Mutations in a nanobody designed against FdhD

The target is the sulfur carrier protein FdhD: MSTRDYQGQKYQKNQRALVRDVLTVEEALQITINNFPFTVTMRTPGNDRALIRGLLFSEDVYRGDNAALSLAYRQKNAITRIANVTLDKSLLGAGIKSTRSLLSVSSCGICGRQELDDASTFKDCLTKKTTISVGKMAASFDRMRTQQDDFLRSGGSHAAAAFSETGDLLSLMEDIGRHNAVDKVIGDLLWKDQLEQASYLLVSGRISYEIVSKAYIAQIPILAAVSAPSSLAVEYSKQFGLTLLGFCRGERATCYANDWRLTL

The starting nanobody, numbered sequentially rather than by an antibody scheme: EVQLVESGGGVVQPGRSLRLSCAASGFTFRIHTMHWVRQAPGKGLEWIGNIDDDSDADYNPSLKSLVTISRDDSTNTLYLQMNSLRAEDTAIYYCARSTPGRSAMAYWGKGTLVTVSS

The predicted pose of the binder on its target:
């Protein structure tokens, strides 16, 4: 449930109805691991299972099989949900230290950047031969736009969508946060055992370095958005071997990295 | 150690403006996305917005016309400008740093209280 009507019942004494605009909902999700506090995200409710899975994967907290995870939820109050991840402590990745430092002070002032740099220590470029035409890209953006419930309603949410090599929609997710939308897609694909099928990822918002990093970690070789990426996003797309597209509007796109995956 | 210290809170009259600051230390500020979050008395957390390393800001749509987030990487300082303050803007205001993947907030300051009252 990604939006909420704040006046679900129309009651009027005059004809200028008090029907409020639909607002994109944002509520806190507190995540615990083995009942210990872990992190907090401000997200659009409705896809927490996907969000948590993607977050753990992208942050190098857990990248293993689905069977090792279990999730349990409770409501703390009307707008705050708590999700507990149960997982064997021995399976936790290095990212647990950088993300958990919310809970205890640490000297790692650039842990997030350091963790991503550590991932890039593999230095392996993506070499997948997947290609996409500008026309297929445009059709896929149109499909994402027309299927966004919250974007069509409020205009204040972000979408992410993953597609197969043949252009099949594998996952579409929305969130008020553009990074959460990407993690929801990745998590949904992980839960469905479909991540390896994902050939391109479209986002409605600006591509940040962190979105590039998420796509690289997920091994999705093509990343595209309607607006320009950040300078760091371009730099790291080149290093990671990702095809990076921006200003995708109609059958137009600007390629910022690895254009050998594009066909006309 | 990562430290985030909010300042600039206090009592302010309705209709006035207020600028909050967040002094950051213990990490490389310029490469991190920073957030503002508030909590009104008896309410849950409400996300205000964030600002990335290129100074591109995203806002909670319900607050977008009332607030501006900015950053000064030379002084490691995050700012929140609030305009046309209302009694409902009374809250504790926190700055927070994103997790490495920017989906969550890892480090929080202690907050600064803003009271909008005549």
């Amino acid at each position: 449930m990604s939006t909420r009507d704040y006046q679900g019942q129309k009651y009027q004494k005059n004809q200028r109805a008090l029907v409020r605009d639909v607002l994109t909902v944002e509520e806190a999700l507190q995540i615990t691991i083995n009942n210990f506090p872990f992190t907090v995200t401000m997200r659009t409710p409705g896809n927490d299972r996907a969000l948590i899975r993607g977050l753990l994967f992208s942050e190098d907290v857990y990248r293993g099989d689905n069977a090792a995870l279990s999730l349990a939820y409770r409501q703390k109050n009307a707008i705050t949900r708590i999700a507990n991840v149960t997982l064997d402590k021995s399976l936790l990745g290095a990212g647990i230290k950088s993300t958990r430092s919310l809970l205890s002070v640490s000297s790692c002032g650039i842990c997030g950047r350091q963790e991503l740099d550590d991932a890039s220590t593999f230095k392996d470029c993506l070499t997948k031969k997947t290609t996409i035409s500008v026309g297929k890209m445009a059709a896929s953006f149109d499909r994402m736009r027309t299927q966004q419930d919250d974007f069509l309603r409020s205009g204040g949410s972000h979408a992410a969508a993953a597609f197969s090599e043949t252009g099949d929609l594998l996952s579409l997710m929305e969130d008020i946060g553009r990074h959460n939308a990407v993690d929801k897609v990745i998590g949904d694909l992980l839960w469905k055992d479909q991540l390896e099928q994902a050939s391109y990822l479209l986002v409605s918002g600006r591509i940040s370095y962190e979105i590039v990093s998420k796509a690289y970690i997920a091994q999705i070789p093509i990343l595209a958005a309607v607006s320009a990426p950040s300078s760091l996003a371009v730099e790291y797309s080149k290093q990671f071997g990702l095809t990076l597209l921006g200003f995708c509007r109609g059958e137009r796109a600007t390629c910022y990295a690895n254009d050998w995956r594009l066909t006309l | 150690e990562v430290q985030l210290v909010e300042s600039g809170g206090g009592v302010v009259q309705p209709g006035r403006s207020l600028r909050l600051s967040c002094a950051a230390s213990g990490f490389t500020f310029r490469i991190h996305t920073m957030h503002w979050v508030r909590q009104a008395p008896g309410k849950g957390l409400e996300w205000i917005g964030n600002i990335d390393d290129d100074s591109d800001a995203d806002y909670n749509p319900s607050l977008k016309s009332l607030v501006t987030i900015s950053r000064d990487d030379s002084t490691n300082t995050l700012y929140l400008q609030m305009n046309s303050l209302r009694a409902e803007d009374t809250a504790i205001y926190y700055c927070a740093r994103s997790t490495p993947g920017r989906s969550a907030m890892a480090y929080w300051g202690k907050g600064t209280l803003v009271t909008v009252s005549s």

Every statement about binding here comes from a computed assessment of a predicted complex, so neither structures nor outcomes are measurements.

Round 1 makes P100G in the binder's CDR3, and predicted affinity decreases. The proline only grazes target E59, S98, T99 and E210, and the glycine variant cannot be placed reliably on the target. With so little contact to lose, the cost may come from exchanging a rigid residue for a very flexible one. The starting design is retained.

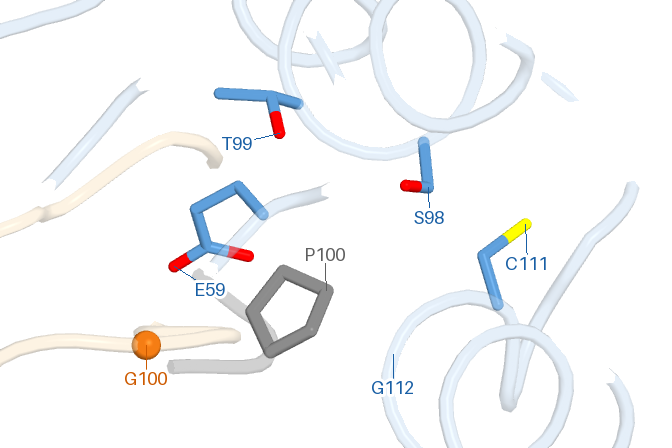
P100G overlaid on the earlier pose near target E59, S98 and T99, with the old side chain gray, the new residue orange and target residues blue. In every panel, a dashed line is a polar contact in that particular model; a bond that most other predictions lack is treated as absent in the text.

In round 2, the CDR3 mutation Y107W is predicted to bind more weakly. The tyrosine lightly touches target S98, S101, S106 and C108. The larger indole may fit poorly beside these small residues, but the variant has no dependable pose to confirm this, and Y107 stays.

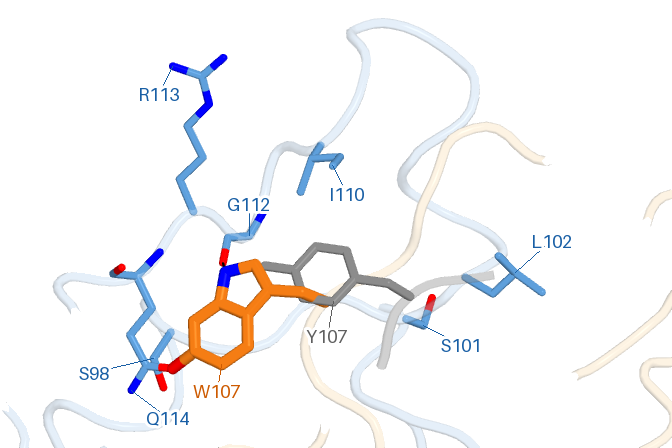
Y107W with target S98, S101, L102, I110 and Q114.

Round 3 combines T28F in CDR1 with D54K in CDR2, and the modelled interface deteriorates sharply. Binder T28 has no consistent target contact, whereas D54 lies against target R206 and forms a salt bridge with it. Lysine would replace that attraction with repulsion, a plausible cause, although the variant's pose is uncertain and neither mutation is tested alone. Both are dropped.

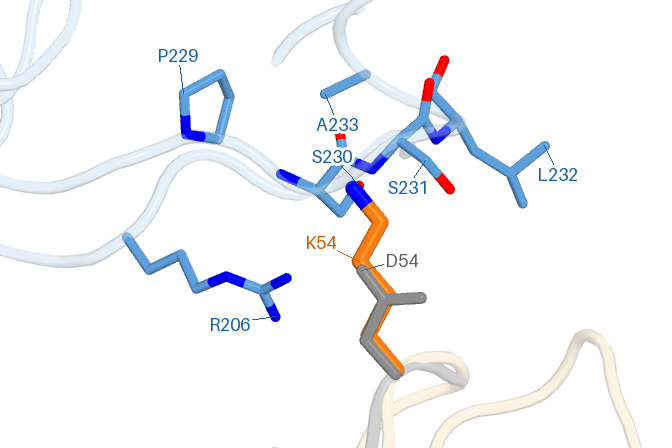
D54K overlaid on the earlier pose, with target R206, S230 and L232.

With I31D in CDR1, round 4 brings a large decrease in predicted affinity. The isoleucine just reaches target E210, and the variant yields no trustworthy complex. An aspartate here would probably bring two negative charges together while removing a hydrophobic surface. The binder keeps I31.

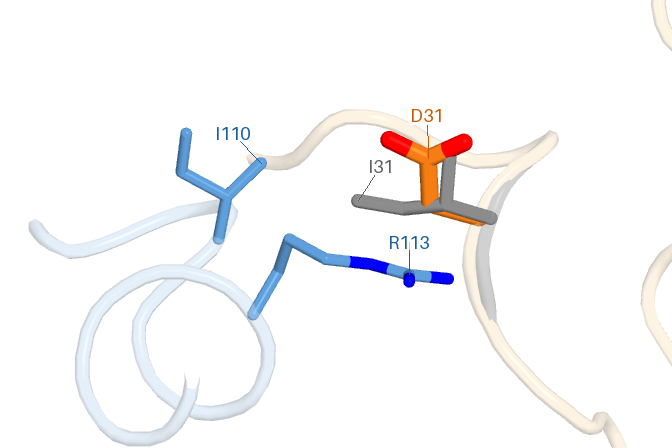
I31D overlaid on the earlier pose, with target I110 and R113.

Round 5 pairs G26S in CDR1 with D58Y in CDR2 and is predicted to bind far worse. Binder G26 makes no lasting contact, but D58 forms a salt bridge with target R178 that a bulky, neutral tyrosine cannot reproduce. That loss is the likelier explanation, though the variant has no reliable pose and G26S could also disturb its own loop. Neither is kept.

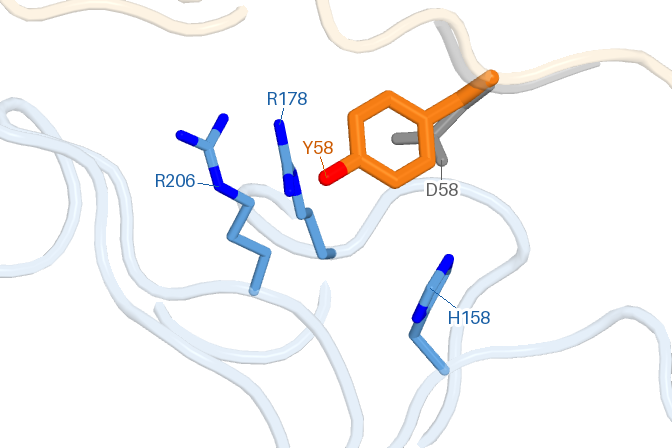
D58Y overlaid on the earlier pose, with target H158, R178 and R206.

Round 6 tries A106N in CDR3, and the modelled interface deteriorates. The alanine brushes target T39, S98, T99 and S101. Asparagine could in principle hydrogen bond with such polar neighbours, but no convincing arrangement emerges, perhaps because a small side chain fits more easily. A106 remains.

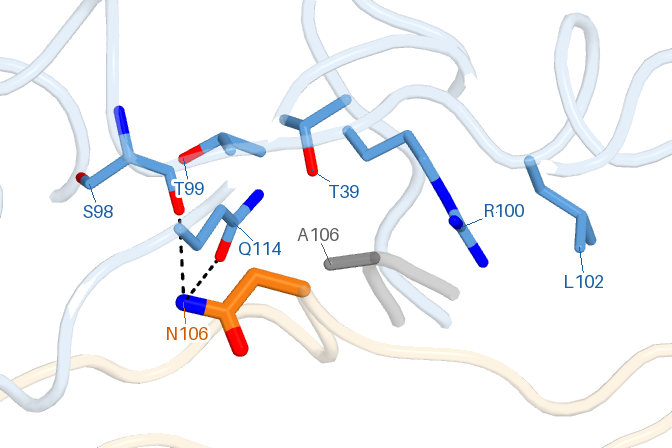
A106N with target T39, S98, T99 and L102.

In round 7, F27W in CDR1 and P100D in CDR3 together are predicted to bind much more weakly. Binder F27 has no stable contact with the target, while P100 sits at the edge of the acidic target residues E59 and E210. Aspartate could be repelled there, but without a secure pose this round cannot separate the two mutations. Both are discarded.

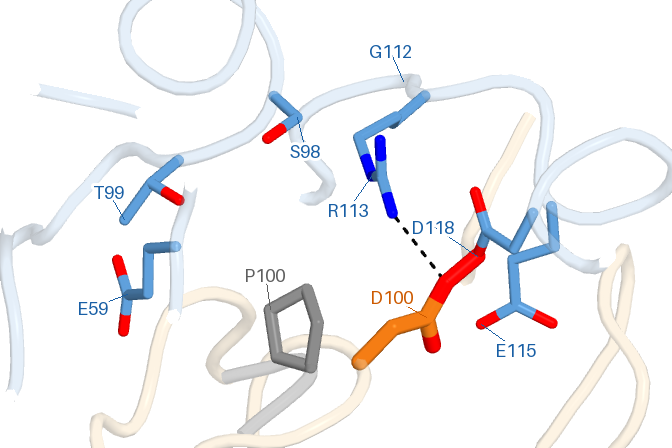
P100D with target E59, S98, T99, R113 and E115.

Round 8 makes P100D alone, and predicted affinity again decreases steeply. The proline's light contacts give way to an uncertain pose, so the aspartate is enough to do the damage without F27W. It costs more than glycine did, which is consistent with charge repulsion adding to the loss of rigidity. The starting sequence is still the best design so far.

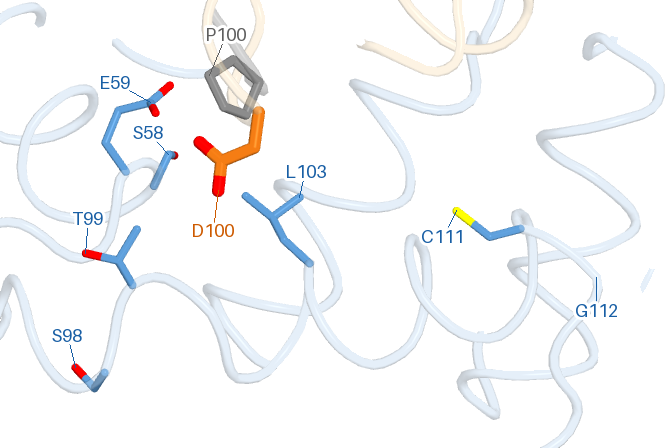
P100D with target S58, E59, S98 and T99.

Round 9 introduces G101L in CDR3, and the nanobody is predicted to bind more tightly. Glycine offers only backbone hydrogen bonds to target E59 and K214. Leucine preserves these and adds packing against target S58, E59, E210, S213 and K214. It probably fills unused space, since even glutamate and lysine have hydrocarbon segments that a leucine can rest on.

The pose also shifts. Binder R102 and S103 gain hydrogen bonds to target E59, while binder W47 loses its packing on target I176 and binder D56 its salt bridge with target R178. G101L is carried forward in the best design so far.

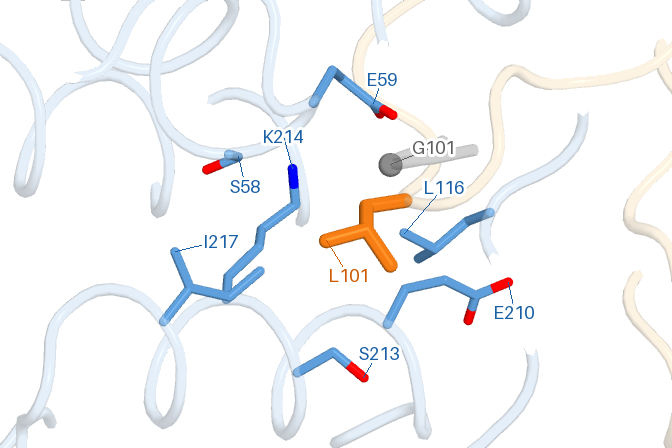
G101L with target S58, E59, E210, S213 and K214.

Round 10 adds P100L and A104S, both in CDR3, and the result is predicted to bind worse than G101L alone. As the pose moves, binder position 100 exchanges its packing on target S98 for target R100, S101 and L102. Serine 104 retains the alanine's contact with target T39, hydrogen bonds to it and also reaches target T41. These added contacts do not explain the decline, and both mutations are left behind.

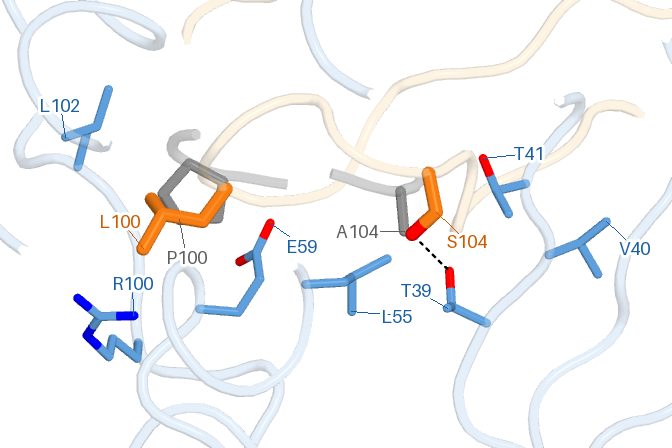
P100L and A104S with target T39, T41, R100 and L102.

When round 11 puts P100I into the best design so far, predicted affinity decreases. Isoleucine rests on target L102 where proline rested on target S98. In the shifted pose, binder W47 regains target I176 and binder R102 hydrogen bonds to target H179. As with the other replacements so far, losing proline's restraint on the loop may outweigh any new contact. The mutation is not adopted.

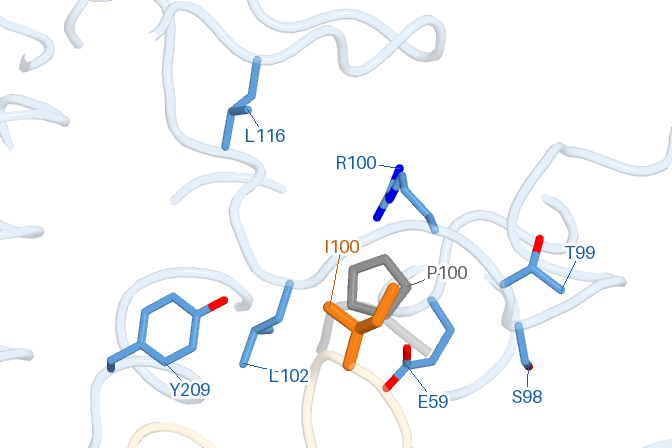
P100I with target S98, T99, R100 and L102.

Round 12 makes S103G and A106R in CDR3, and the modelled interface deteriorates. Binder S103 hydrogen bonds to target E59, D183 and K214 and packs against target L55 and E59, whereas glycine keeps only a backbone bond to target T41. Arginine 106 trades the alanine's contact with target T99 for packing on target F38 and hydrogen bonds to target S98 and the backbones of F38 and G95. Binder D54 also picks up target S230. The serine's lost network plausibly outweighs these gains, though the two effects are not separated. Neither mutation is retained.

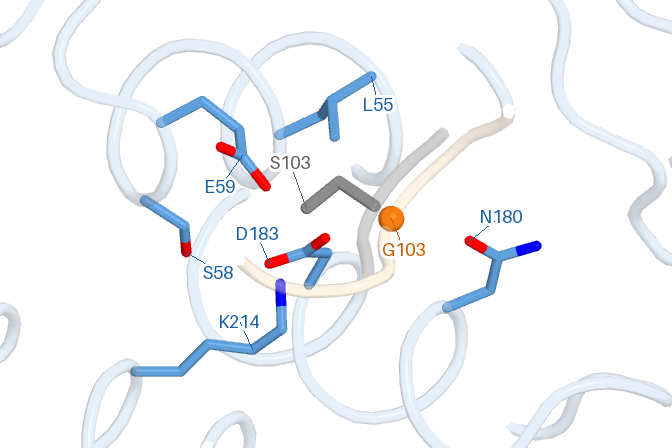
S103G with target L55, E59, D183 and K214.

In round 13, L101P in CDR3 is predicted to bind far more weakly. The leucine packs among target S58, E59, E210, S213 and K214, with backbone hydrogen bonds to E59 and K214, and the proline variant finds no reliable placement. Proline has no amide hydrogen and restricts the backbone, so it probably disrupts both bonding and packing. L101 stays.

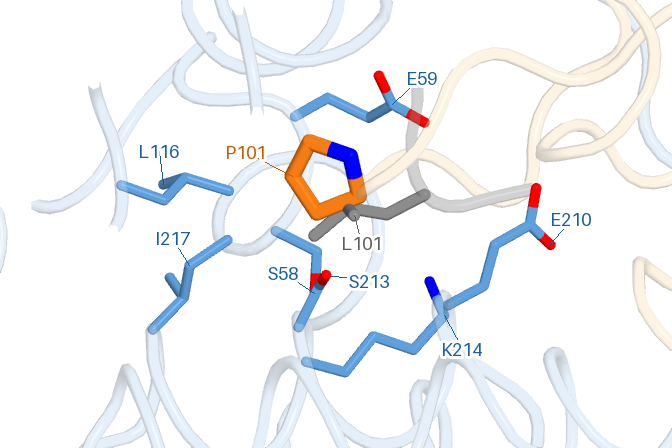
L101P with target S58, E59, S213 and K214.

Round 14 combines P100I with R102G in CDR3, and predicted affinity increases greatly. Binder R102 packs against target H179 and E210 but also lies close to the like charge of target R178. Glycine removes that charge and keeps the backbone hydrogen bond to target E59. Isoleucine 100 holds the proline's contact with target S98 and extends to target R113, Q114, E115 and L116. In CDR1, T28 gains hydrogen bonds to target E115 and I31 a backbone bond to target Y209, while in CDR3, L101 gives up packing on target S58 and E210.

Because P100I alone was unfavourable in round 11, R102G makes the difference between those two variants, perhaps by relieving repulsion and letting the loop settle differently. R102G is not tested alone, so the isoleucine's share is unknown. Both are kept.

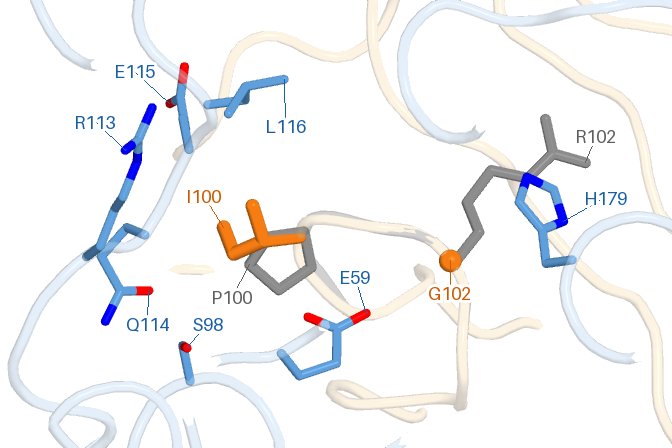
P100I and R102G with target E59, S98, R113, Q114, E115, L116 and H179.

The best design overall carries P100I, G101L and R102G, has a confidently modelled interface and is predicted to bind far better than the start: EVQLVESGGGVVQPGRSLRLSCAASGFTFRIHTMHWVRQAPGKGLEWIGNIDDDSDADYNPSLKSLVTISRDDSTNTLYLQMNSLRAEDTAIYYCARSTILGSAMAYWGKGTLVTVSS

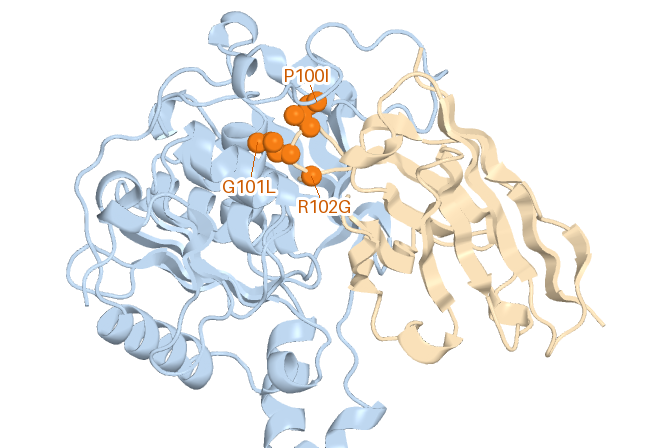
The whole final complex, with the target pale blue, the binder pale orange and the side chains that differ from the start as orange spheres.

Against FdhD, the predictions favor a CDR3 that hydrogen bonds to target E59 and K214 and adds hydrophobic packing around those bonds. On the binder, that means leucine at 101, glycine at 102 paired with isoleucine at 100, and probably the small hydroxyl of serine at 103. They also appear to favor an acidic CDR2, with D52, D56 and D58 facing target R178 and D54 facing target R206, although the tests there involve paired mutations. Binder L45, W47 and M105 all pack around target M42 in the model, but alternatives to them are untested.

The changes predicted to weaken binding are aspartate at binder 31 or 100, proline at 101, asparagine at 106, tryptophan at 107, and every tested variant that replaces P100 while R102 remains. More broadly, the models favor keeping acids away from target E59 and E210, keeping positive charges away from target R178 and R206, and preserving the CDR3 backbone bonds when adding bulk.